The target was a DUF357 domain-containing protein from the DPANN group.

Target sequence: MYSKNNTEIELESQTIKWLKKAKKKLEEHKNKKNQKKFIIKNADCYIKDTYYFLEQNDYIRGFESIIWAWALLEIGE

Starting antibody Fv, heavy chain (HC) then light chain (LC), with residues numbered sequentially along each chain: VH: EVQLQQSGPELVKPGASVKMSCKASGYTFTYYAMHWVKQKPGQGLEWIGYISAKNGETKYNEKFKGKATLTSDKSSSTAYMELSSLTSEDSAVYYCARGKTLDYWGQGTLVTVSA VL: DIVMTQSPATLSVTPGDRVSLSCRASQSVGYNLHWYRQKSHESPRLLIKYGDELESGIPSRFSGSGSGSDFTLSINSVEPEDVGVYYCQNSYRRIPTFGSGTKLEIK

In silico complex, binder last:
Amino acid sequence: MYSKNNTEIELESQTIKWLKKAKKKLEEHKNKKNQKKFIIKNADCYIKDTYYFLEQNDYIRGFESIIWAWALLEIGE
Amino acid sequence: EVQLQQSGPELVKPGASVKMSCKASGYTFTYYAMHWVKQKPGQGLEWIGYISAKNGETKYNEKFKGKATLTSDKSSSTAYMELSSLTSEDSAVYYCARGKTLDYWGQGTLVTVSA
Amino acid sequence: DIVMTQSPATLSVTPGDRVSLSCRASQSVGYNLHWYRQKSHESPRLLIKYGDELESGIPSRFSGSGSGSDFTLSINSVEPEDVGVYYCQNSYRRIPTFGSGTKLEIK
């Protein structure tokens, strides 16, 4: 019997996918003339937390962290 | 400046055991698992196992169960690997490497098993 | 166990060539695929993580692509310092495994 795709597998995949998106968006913020240091610093912290949670196989908190990074970068646009 | 400094080369007899070390610096030791990798001369890389620096949990490649034993010491930020019942097949360079992505590697410990 | 198959086994090139190295997994690993270069008498060095993320300090001529089971490492203009053996490794939740390597040589 083939096992179903489960929430953990999907969370890992989505965490890595959004990590890639957030890192790209962070670099766009760094390249702006009037870069917002608060946004850049805090988004970078959430990205570091995402790597930490991936290392721990904690995909729930990994996904949570990267969504915070993304939300912060969206607000700062 | 993350560094993984491994212990020096070992020349040992068949049947003996050897314990090597990997001292970590430049990062929070408990945040990353330590992986160990074997490379025989002129050959590829073979994963041995990892140890969680946080809680001591280990996972081994089935091929190395009973051969390798992984331990660590949080207070000295050092990971250890012991190889037992050595044979000539164990002659290799052994690396430690940090985390899931193996983003930093030690310089390797050469183990030579010779009668 | 996930088998990682690298091709070609050896690649001989001229400086400036564009090259592509293949790594295939026997089952999907998602984005959990990392690339390393090992120069003669040195430890391996991480080049690309999670399929396409360039590691800090690695020249931009290196790039990665792919997901799931088919991955490619590309060097858009090979330099003499790129000689070495290139390994892929999956970190997917099972036993991590390395490919057999691709040796890059200069003609």
């Amino acid at each position: 019997m083939y096992s179903k795709n489960n929430t953990e597998i999907e969370l890992e995949s989505q965490t890595i996918k959004w990590l890639k998106k957030a890192k790209k968006k962070l670099e766009e913020h760094k390249n702006k003339k009037n870069q917002k240091k608060f946004i850049i610093k805090n988004a970078d912290c959430y990205i570091k937390d995402t790597y930490y949670f991936l290392e721990q196989n904690d995909y729930i908190r990994g996904f949570e962290s990267i969504i915070w990074a993304w939300a912060l970068l969206e607000i700062g646009e | 400046e993350v560094q993984l400094q491994q212990s020096g080369p070992e020349l040992v007899k068949p049947g003996a055991s050897v314990k090597m070390s990997c001292k970590a610096s430049g990062y929070t030791f408990t945040y990353y698992a330590m992986h160990w990798v074997k490379q025989k001369p002129g050959q590829g890389l073979e994963w041995i196992g990892y140890i969680s620096a946080k809680n001591g949990e280990t996972k081994y490649n089935e091929k190395f169960k009973g051969k390798a034993t992984l331990t660590s010491d949080k207070s000295s930020s050092t990971a250890y690997m012991e190889l037992s019942s050595l044979t000539s097949e164990d002659s290799a360079v052994y690396y430690c490497a940090r985390g899931k992505t193996l983003d930093y590697w030690g310089q390797g410990t050469l183990v030579t098993v010779s009668a | 166990d996930i088998v990682m198959t690298q091709s070609p086994a050896t690649l001989s090139v001229t400086p400036g060539d564009r090259v592509s190295l293949s790594c295939r997994a026997s089952q999907s690993v998602g984005y959990n695929l990392h690339w390393y270069r090992q120069k003669s008498h040195e430890s391996p060095r991480l080049l690309i993580k999670y399929g396409d993320e360039l590691e800090s300090g690695i020249p931009s001529r290196f790039s990665g692509s792919g997901s799931g089971s088919d991955f490619t490492l590309s060097i858009n203009s090979v330099e003499p310092e790129d000689v070495g053996v290139y390994y892929c490794q999956n970190s997917y939740r099972r036993i991590p495994t390395f490919g057999s390597g691709t040796k890059l040589e200069i003609k």

All structures and binding outcomes reported here are a structure prediction model's reasonable guesses; none was measured.

The LC Asn32Tyr edit was made in CDR-L1. What it produced in the model, where the target was concerned, was far weaker binding, and the parent was kept. In the parent, LC Asn32 was a small polar residue hydrogen-bonded to target Glu12. No reliable placement was predicted for Tyr32, so its contacts cannot be described. A plausible reason is size: a bulky aromatic ring may not fit where a compact amide did.

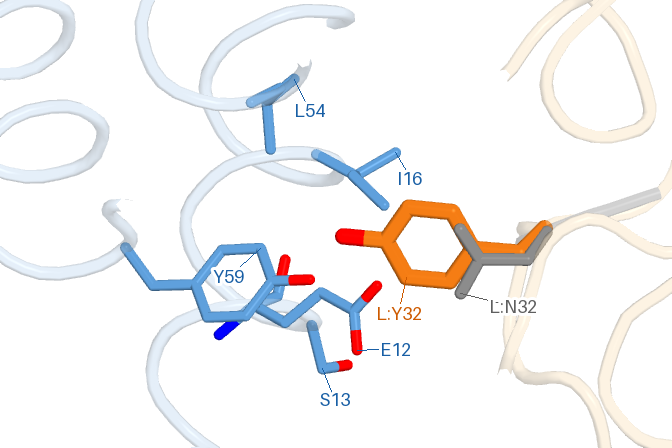
Close-up of LC Asn32Tyr laid onto the parent's pose, with the old side chain in gray, the new one in orange and target residues, including Glu12 and Ile16, in blue. In every panel, a dashed line is a polar contact in that particular model; only those that persist from model to model count as bonds in the text.

The LC Tyr31Phe edit altered the neighboring CDR-L1 residue. In silico, the variant's affinity was about on par with the parent's, so the edit was not carried forward. LC Tyr31 had packed against target Ile16 and Lys20; Phe31 kept both contacts and also reached target Ser13. The two side chains differ only by a hydroxyl, which had made no hydrogen bond to the target, so its removal probably cost little.

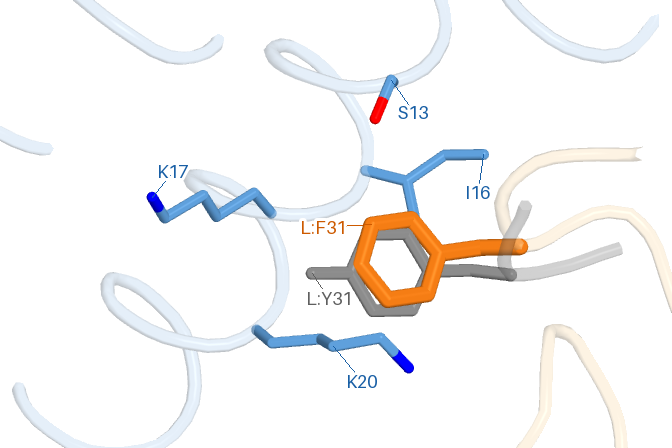
Close-up of LC Tyr31Phe with target Ser13, Ile16, Lys17 and Lys20.

The HC Ala33Lys/Lys100Ser variant combined edits in CDR-H1 and CDR-H3. Against the target, it was predicted to perform about as well as the parent, which stayed in place. The backbone of HC residue 33 kept its hydrogen bond to target Glu55, while the new lysine side chain added a salt bridge with Glu55 and a hydrogen bond to that residue's backbone. At position 100, the lysine's salt bridge with target Glu12 was lost, as were its side-chain hydrogen bonds to the Leu54 backbone, Asn57 and Tyr59. Ser100 retained the backbone hydrogen bond to Glu55 and added one from its side chain. Elsewhere, LC Asn32 lost its bond to Glu12, and LC Arg94 packed against target Asn57 but sat near the like-charged Lys4. The new charge pairing at Glu55 may have offset the losses around Glu12, although the two edits could not be separated.

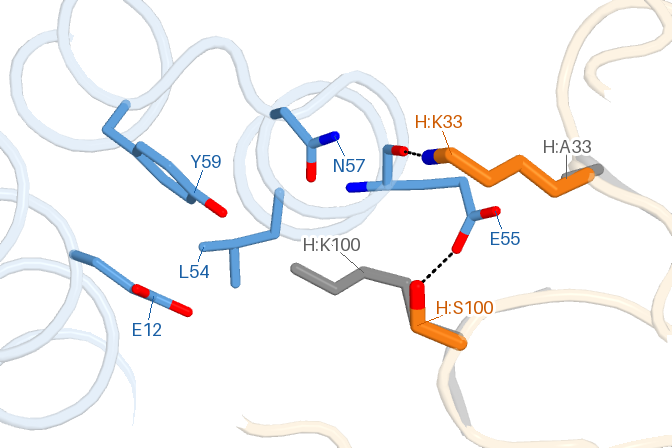
Close-up of HC Ala33Lys and Lys100Ser with target Glu12, Leu54, Glu55, Asn57 and Tyr59.

The HC Lys100Met edit changed the CDR-H3 position alone. The predicted call was that it did essentially nothing to binding, and Lys100 was retained. Met100 gave up every polar side-chain contact the lysine had made, with target Glu12, the Leu54 backbone, Asn57 and Tyr59. The hydrogen bond from its own backbone to target Glu55 remained, and LC Arg94 now packed against target Asn57. A charged side chain must shed water to make such contacts, so their net worth may have been smaller than their number suggested.

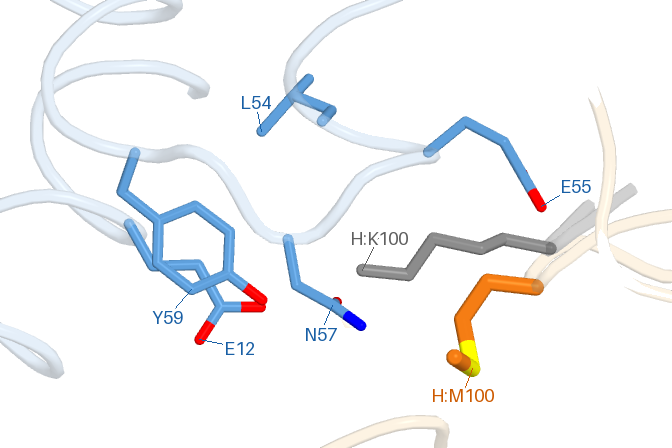
Close-up of HC Lys100Met with target Glu12, Leu54, Glu55, Asn57 and Tyr59.

The HC Lys54Gln edit fell in CDR-H2. With it made, binding to the target was predicted to be comparable, and the parent did not change. HC Lys54 had only grazed target Tyr52 and Gln56, and Gln54 made just a slight contact with Gln56. LC Arg94 again gained packing against target Asn57. With so little contact in the parent, the exchange of a charged side chain for a neutral polar one probably had little to disturb.

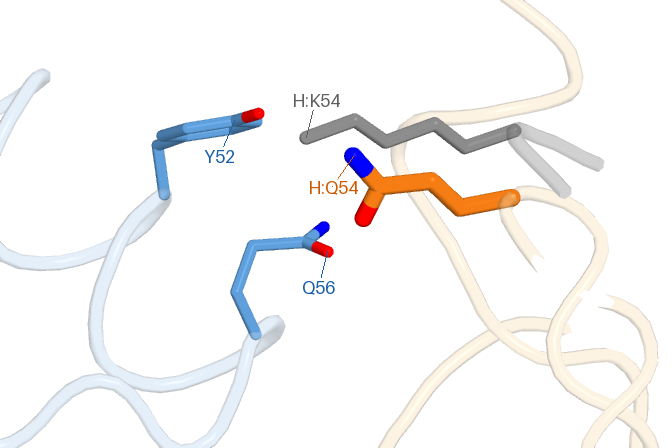
Close-up of HC Lys54Gln with target Tyr52 and Gln56.

The LC Tyr31Glu/Arg93Asn variant paired an edit in CDR-L1 with one in CDR-L3. It was predicted to bind the target more tightly than the parent, and both edits were carried forward. LC Tyr31 had packed against target Ile16 and Lys20; Glu31 still packed against Ile16 and formed a salt bridge with Lys20. LC Arg93 had only brushed target Ile9, and Asn93 made similarly slight contact with Ser3 and Lys4. Nearby, LC Tyr92 came to rest against target Lys4. An acidic side chain suits the basic Lys20, which may have contributed to the gain, but the share owed to each edit is unknown.

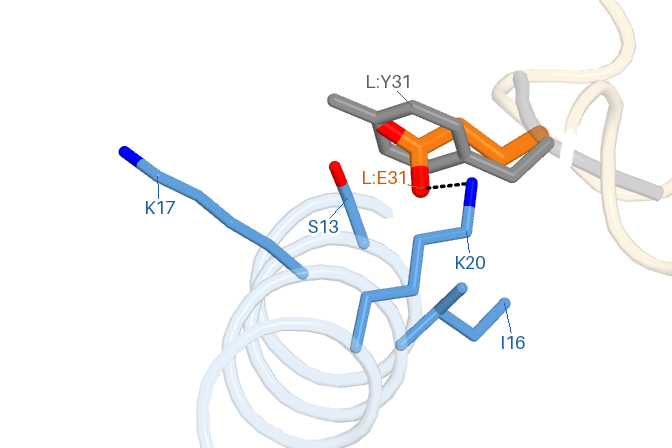
Close-up of LC Tyr31Glu with target Ser13, Ile16, Lys17 and Lys20.

The HC Ser52Ile edit was made in CDR-H2. What it produced, where the target was concerned, was tighter predicted binding, and Ile52 became part of the parent. HC Ser52 had made no steady contact with the target, whereas Ile52 packed against target Gln56 and Asn57. Three hydrogen bonds also appeared: from the HC Thr30 backbone to Gln56, from HC Tyr50 to Asn57 and from HC Lys54 to Tyr52. In exchange, HC Lys100 lost its bond to the Leu54 backbone, LC Glu31 its packing against Ile16 and LC Asn32 its bond to Glu12. The larger nonpolar side chain probably helped by filling space that serine had left unused.

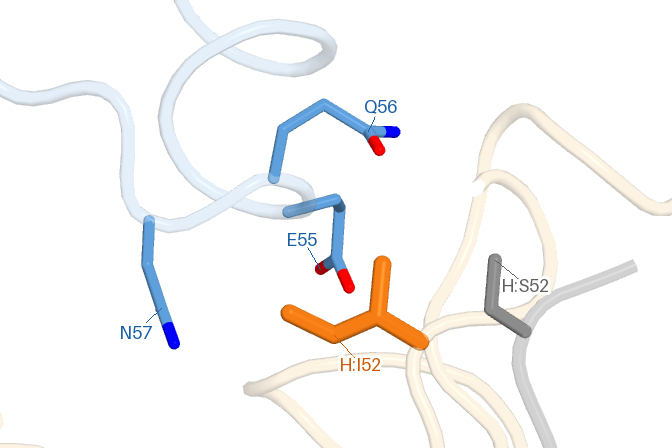
Close-up of HC Ser52Ile with target Glu55, Gln56 and Asn57.

The HC Ala33Lys edit, previously paired with Lys100Ser, was made by itself in the updated parent. In silico, the variant's affinity improved over that parent's, and Lys33 was carried forward. The backbone hydrogen bond from residue 33 to target Glu55 was preserved, and the lysine side chain packed against Glu55 and hydrogen-bonded to Asn57. HC Glu57 also gained a hydrogen bond to target Asn57, and LC Glu53 a salt bridge with Lys20. HC Lys100 lost its packing against target Leu54 and Glu55 and its bond to Asn57. A long, positively charged side chain beside an acidic residue is a likely reason for the gain, although the predicted contact with Glu55 was packing rather than a salt bridge.

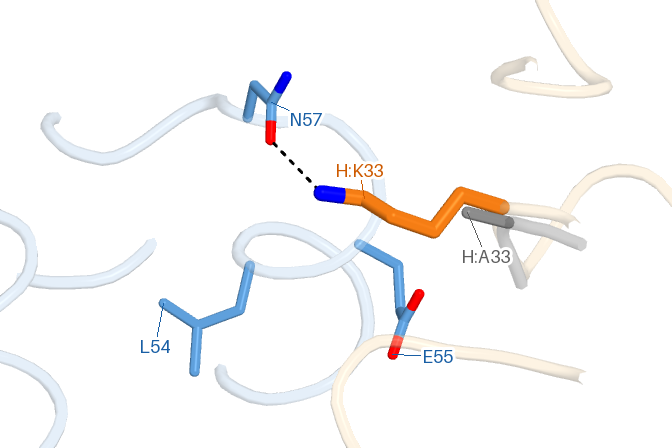
Close-up of HC Ala33Lys with target Leu54, Glu55 and Asn57.

The HC Lys54Asn edit returned to CDR-H2. Against the target, the variant was predicted to perform about as well as the parent, and Lys54 stayed. By this point HC Lys54 was hydrogen-bonded to target Tyr52 and packed against Gln56. Asn54 kept the bond to Tyr52 and replaced the packing with a hydrogen bond to Gln56. The shorter side chain thus still met both polar neighbors, which may be why little changed.

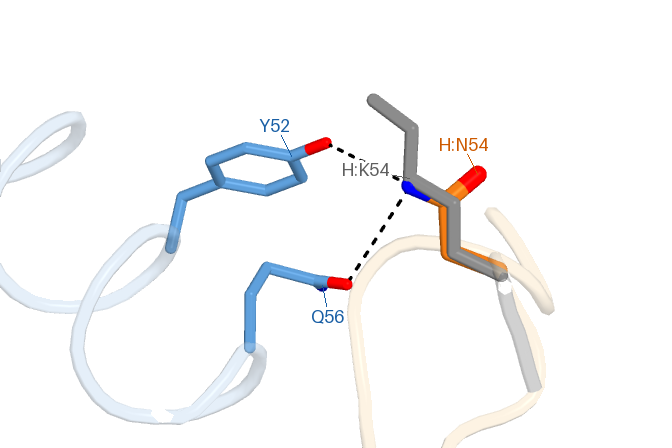
Close-up of HC Lys54Asn with target Tyr52 and Gln56.

The HC Ile52Val/LC Ser91Pro variant joined edits in CDR-H2 and CDR-L3. The predicted call was reduced binding, and neither edit was kept. HC Ile52 had packed against target Gln56 and Asn57, but Val52 reached only Gln56. LC Ser91 had made a slight contact with target Glu12, and Pro91 made none that was steady. LC Arg94 lost its salt bridge with target Glu8 and its packing against Asn57 and Tyr59, while HC Lys100 gained packing against Leu54 and Glu55. Valine is one carbon shorter than isoleucine, which may account for the lost Asn57 contact; how much of the weakening came from either edit is unresolved.

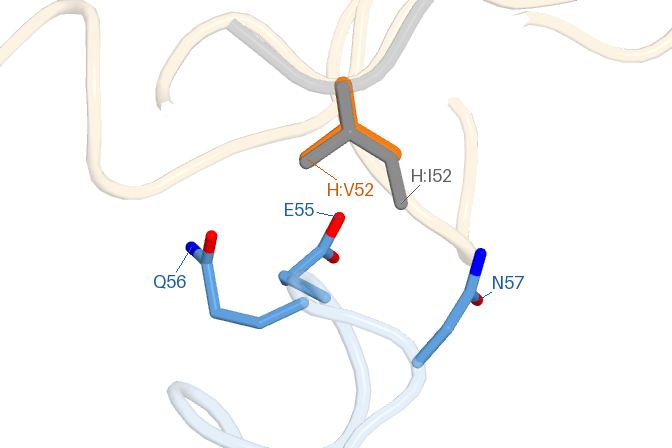
Close-up of HC Ile52Val with target Glu55, Gln56 and Asn57.

The HC Lys100Val edit was made in CDR-H3. With it in place, binding to the target was predicted to be comparable, and the parent was unchanged. HC Lys100 had formed a salt bridge with target Glu12 and packed against Ile16; Val100 lost both and packed against Glu55 instead. The hydrogen bond from the backbone at position 100 to Glu55 persisted. As with methionine, the cost of stripping water from a charged lysine may have offset much of what its salt bridge gave.

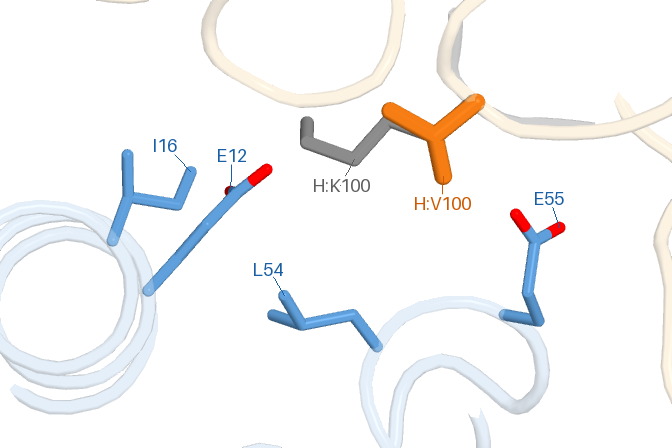
Close-up of HC Lys100Val with target Glu12, Ile16, Leu54 and Glu55.

The LC Gly30Asn edit was made in CDR-L1. The variant was predicted to bind the target about as tightly as the parent, so Gly30 remained. The glycine had no steady contact with the target, while Asn30 formed a hydrogen bond to target Ser13. A new hydrogen bond between polar groups often replaces ones they already made with water, which may explain the lack of a net gain.

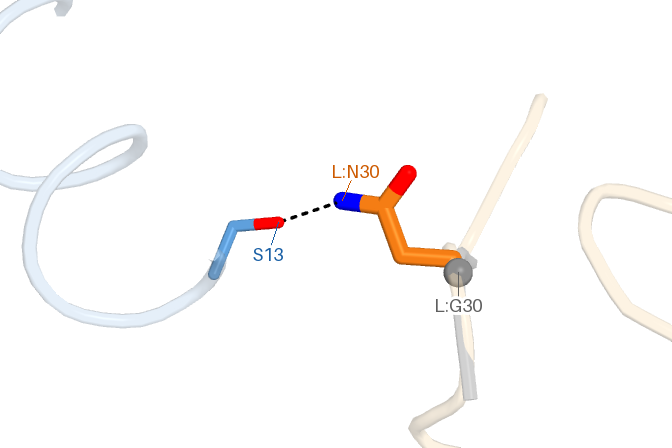
Close-up of LC Gly30Asn with target Ser13.

The LC Gly30Asn/Tyr92Ala variant combined that edit with one in CDR-L3. What it produced, where the target was concerned, was nearly unaltered predicted binding, and neither edit was adopted. Asn30 this time packed against target Ser13 rather than hydrogen-bonding to it. LC Tyr92 had packed against target Ile9; Ala92 lost that contact and only grazed Glu12. The hydrogen bond from HC Glu57 to target Asn57 and the packing of LC Arg94 against Tyr59 also disappeared. The contacts do not show why these losses carried so little predicted cost.

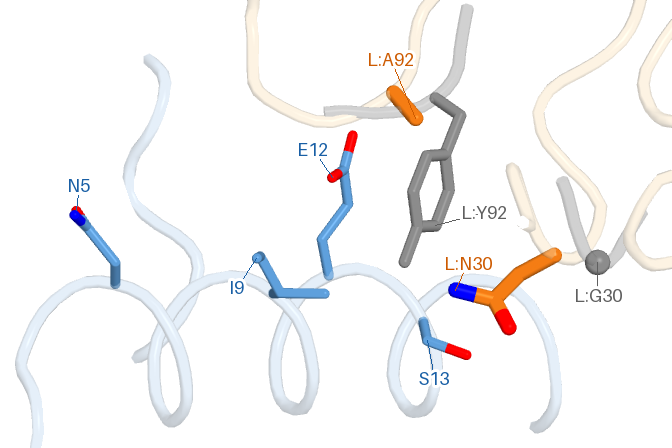
Close-up of LC Gly30Asn and Tyr92Ala with target Asn5, Ile9, Glu12 and Ser13.

The HC Lys54Met edit placed a nonpolar side chain in CDR-H2. In silico, the variant's affinity was about on par with the parent's, and Lys54 was retained. The lysine's hydrogen bond to target Tyr52 and its packing against Gln56 were reduced to slight contacts with the same two residues. Methionine cannot replace the lysine's charge or its hydrogen bond, so these interactions were probably worth little overall.

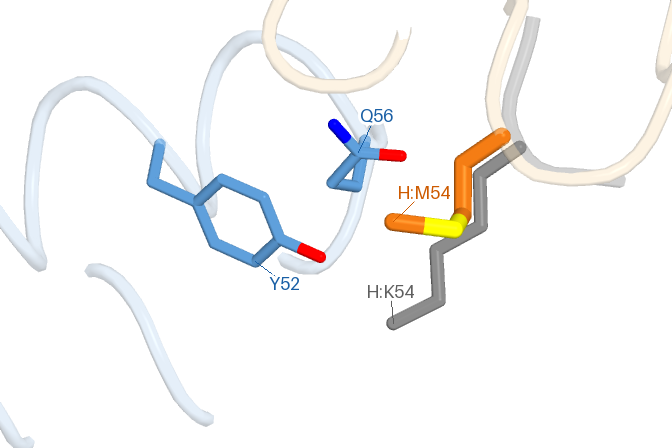
Close-up of HC Lys54Met with target Tyr52 and Gln56.

The HC Lys33Arg/Lys54Asn variant changed CDR-H1 and CDR-H2 together. Against the target, it was predicted to perform about as well as the parent, which was kept. Arg33 preserved the lysine's contacts with target Glu55 and Asn57, and added a salt bridge with Glu55 and side-chain hydrogen bonds to the backbones of Leu54 and Glu55. Asn54 made only slight contact with target Tyr52 and Gln56. HC Lys100 gained packing against Leu54 and Glu55, while LC Arg94 lost its packing against Tyr59. Arginine and lysine carry the same charge, so position 33 may already have been well served, though the paired edit leaves this uncertain.

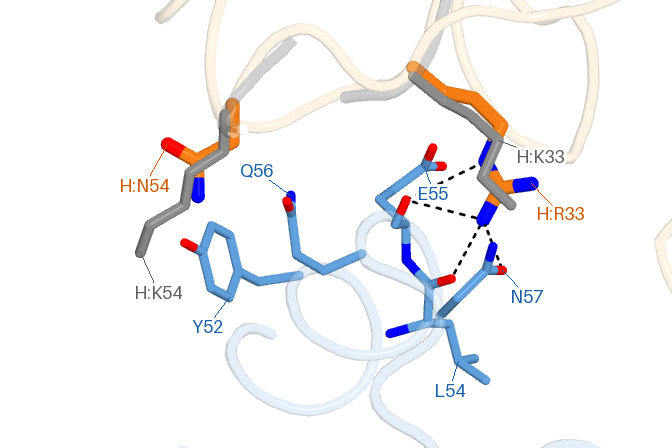
Close-up of HC Lys33Arg and Lys54Asn with target Tyr52, Leu54, Glu55, Gln56 and Asn57.

The HC Lys100Val/LC Arg94Asn variant altered both CDR3 loops. The predicted call was almost no effect on binding, and neither edit was carried forward. Val100 again exchanged the lysine's contacts with target Glu12 and Ile16 for packing against Glu55, with its backbone hydrogen bond to Glu55 intact. LC Arg94 had formed a salt bridge with target Glu8 and packed against Asn57 and Tyr59; Asn94 lost the salt bridge but hydrogen-bonded to Asn57 and Tyr59. HC Glu57 lost its bond to target Asn57. The new polar contacts of Asn94 may have compensated for the missing charge.

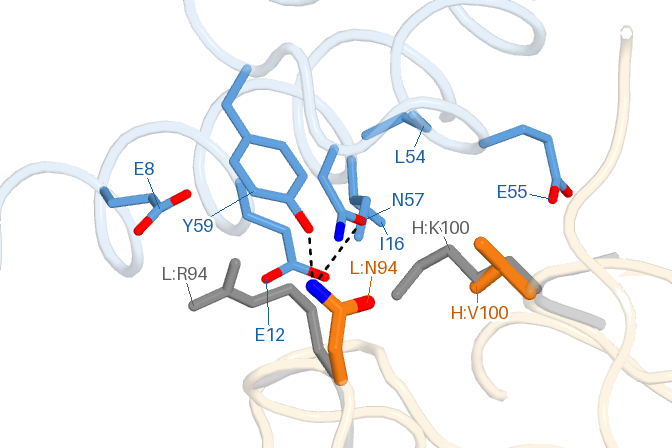
Close-up of HC Lys100Val and LC Arg94Asn with target Glu8, Glu12, Ile16, Leu54, Glu55, Asn57 and Tyr59.

The LC Tyr92Ala edit was made without a partner. With it in place, binding to the target was predicted to be comparable, and Tyr92 stayed. Ala92 lost the tyrosine's packing against target Ile9 and made only a slight contact with Glu12. The aromatic ring's contact with Ile9 therefore appears to have added little to predicted affinity.

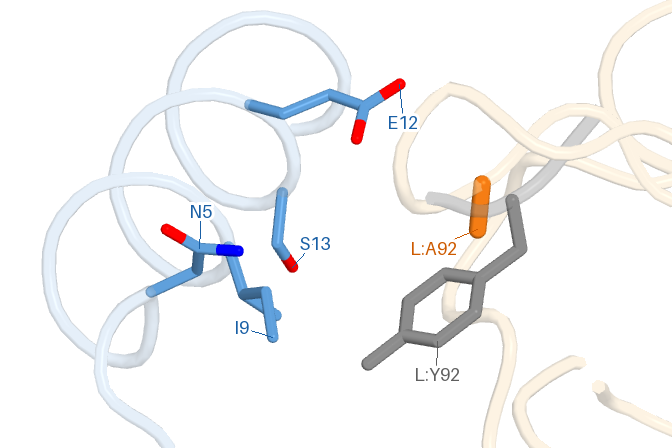
Close-up of LC Tyr92Ala with target Asn5, Ile9, Glu12 and Ser13.

The best design overall carried HC Ala33Lys/Ser52Ile and LC Tyr31Glu/Arg93Asn, and its predicted binding was far stronger than that of the starting antibody.

Final design, HC then LC: VH: EVQLQQSGPELVKPGASVKMSCKASGYTFTYYKMHWVKQKPGQGLEWIGYIIAKNGETKYNEKFKGKATLTSDKSSSTAYMELSSLTSEDSAVYYCARGKTLDYWGQGTLVTVSA VL: DIVMTQSPATLSVTPGDRVSLSCRASQSVGENLHWYRQKSHESPRLLIKYGDELESGIPSRFSGSGSGSDFTLSINSVEPEDVGVYYCQNSYNRIPTFGSGTKLEIK

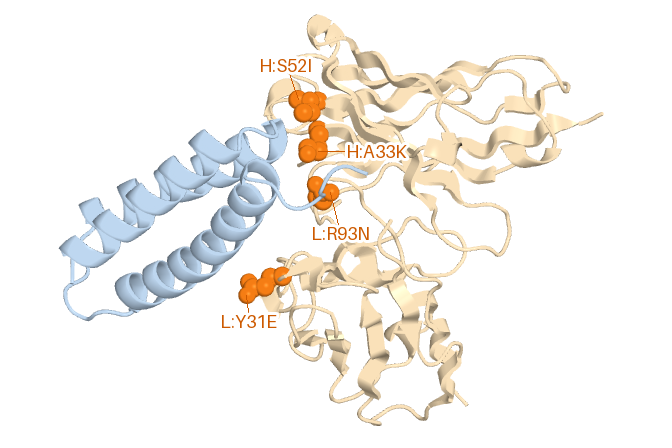
The whole final complex, with the target in pale blue, the binder in pale orange and the side chains that differ from the start as orange spheres.

The predictions favored a binder that matched the target's charges and filled the space beside Gln56 and Asn57. At HC position 33, a long basic side chain suited target Glu55 and Asn57: lysine improved on alanine when tested alone in the later parent, and arginine held level when paired with Lys54Asn. At HC position 52, isoleucine was favored over serine for its nonpolar bulk. Valine appeared only in a weaker variant that also carried LC Ser91Pro, so caution is warranted with both.

On the light chain, an acidic residue at position 31 suited target Lys20, although its benefit was never separated from that of Arg93Asn. LC Asp52 and Glu53 also formed salt bridges with the basic Lys20 and Lys23, but neither was varied. The clearest thing to avoid was a bulky tyrosine at LC position 32.

Other positions were more forgiving. HC position 100 accepted methionine or valine in place of lysine with little predicted change, as its backbone bond to Glu55 persisted. HC position 54 tolerated glutamine, asparagine or methionine, and LC position 92 tolerated alanine. Asparagine at LC position 30 gained a contact but no clear advantage, and at LC position 94 it was tested only alongside HC Lys100Val. A visible contact at these sites was therefore a poor guide to predicted affinity, and the predictions favor spending effort first on HC positions 33 and 52 and on the acidic light-chain residues facing Lys20.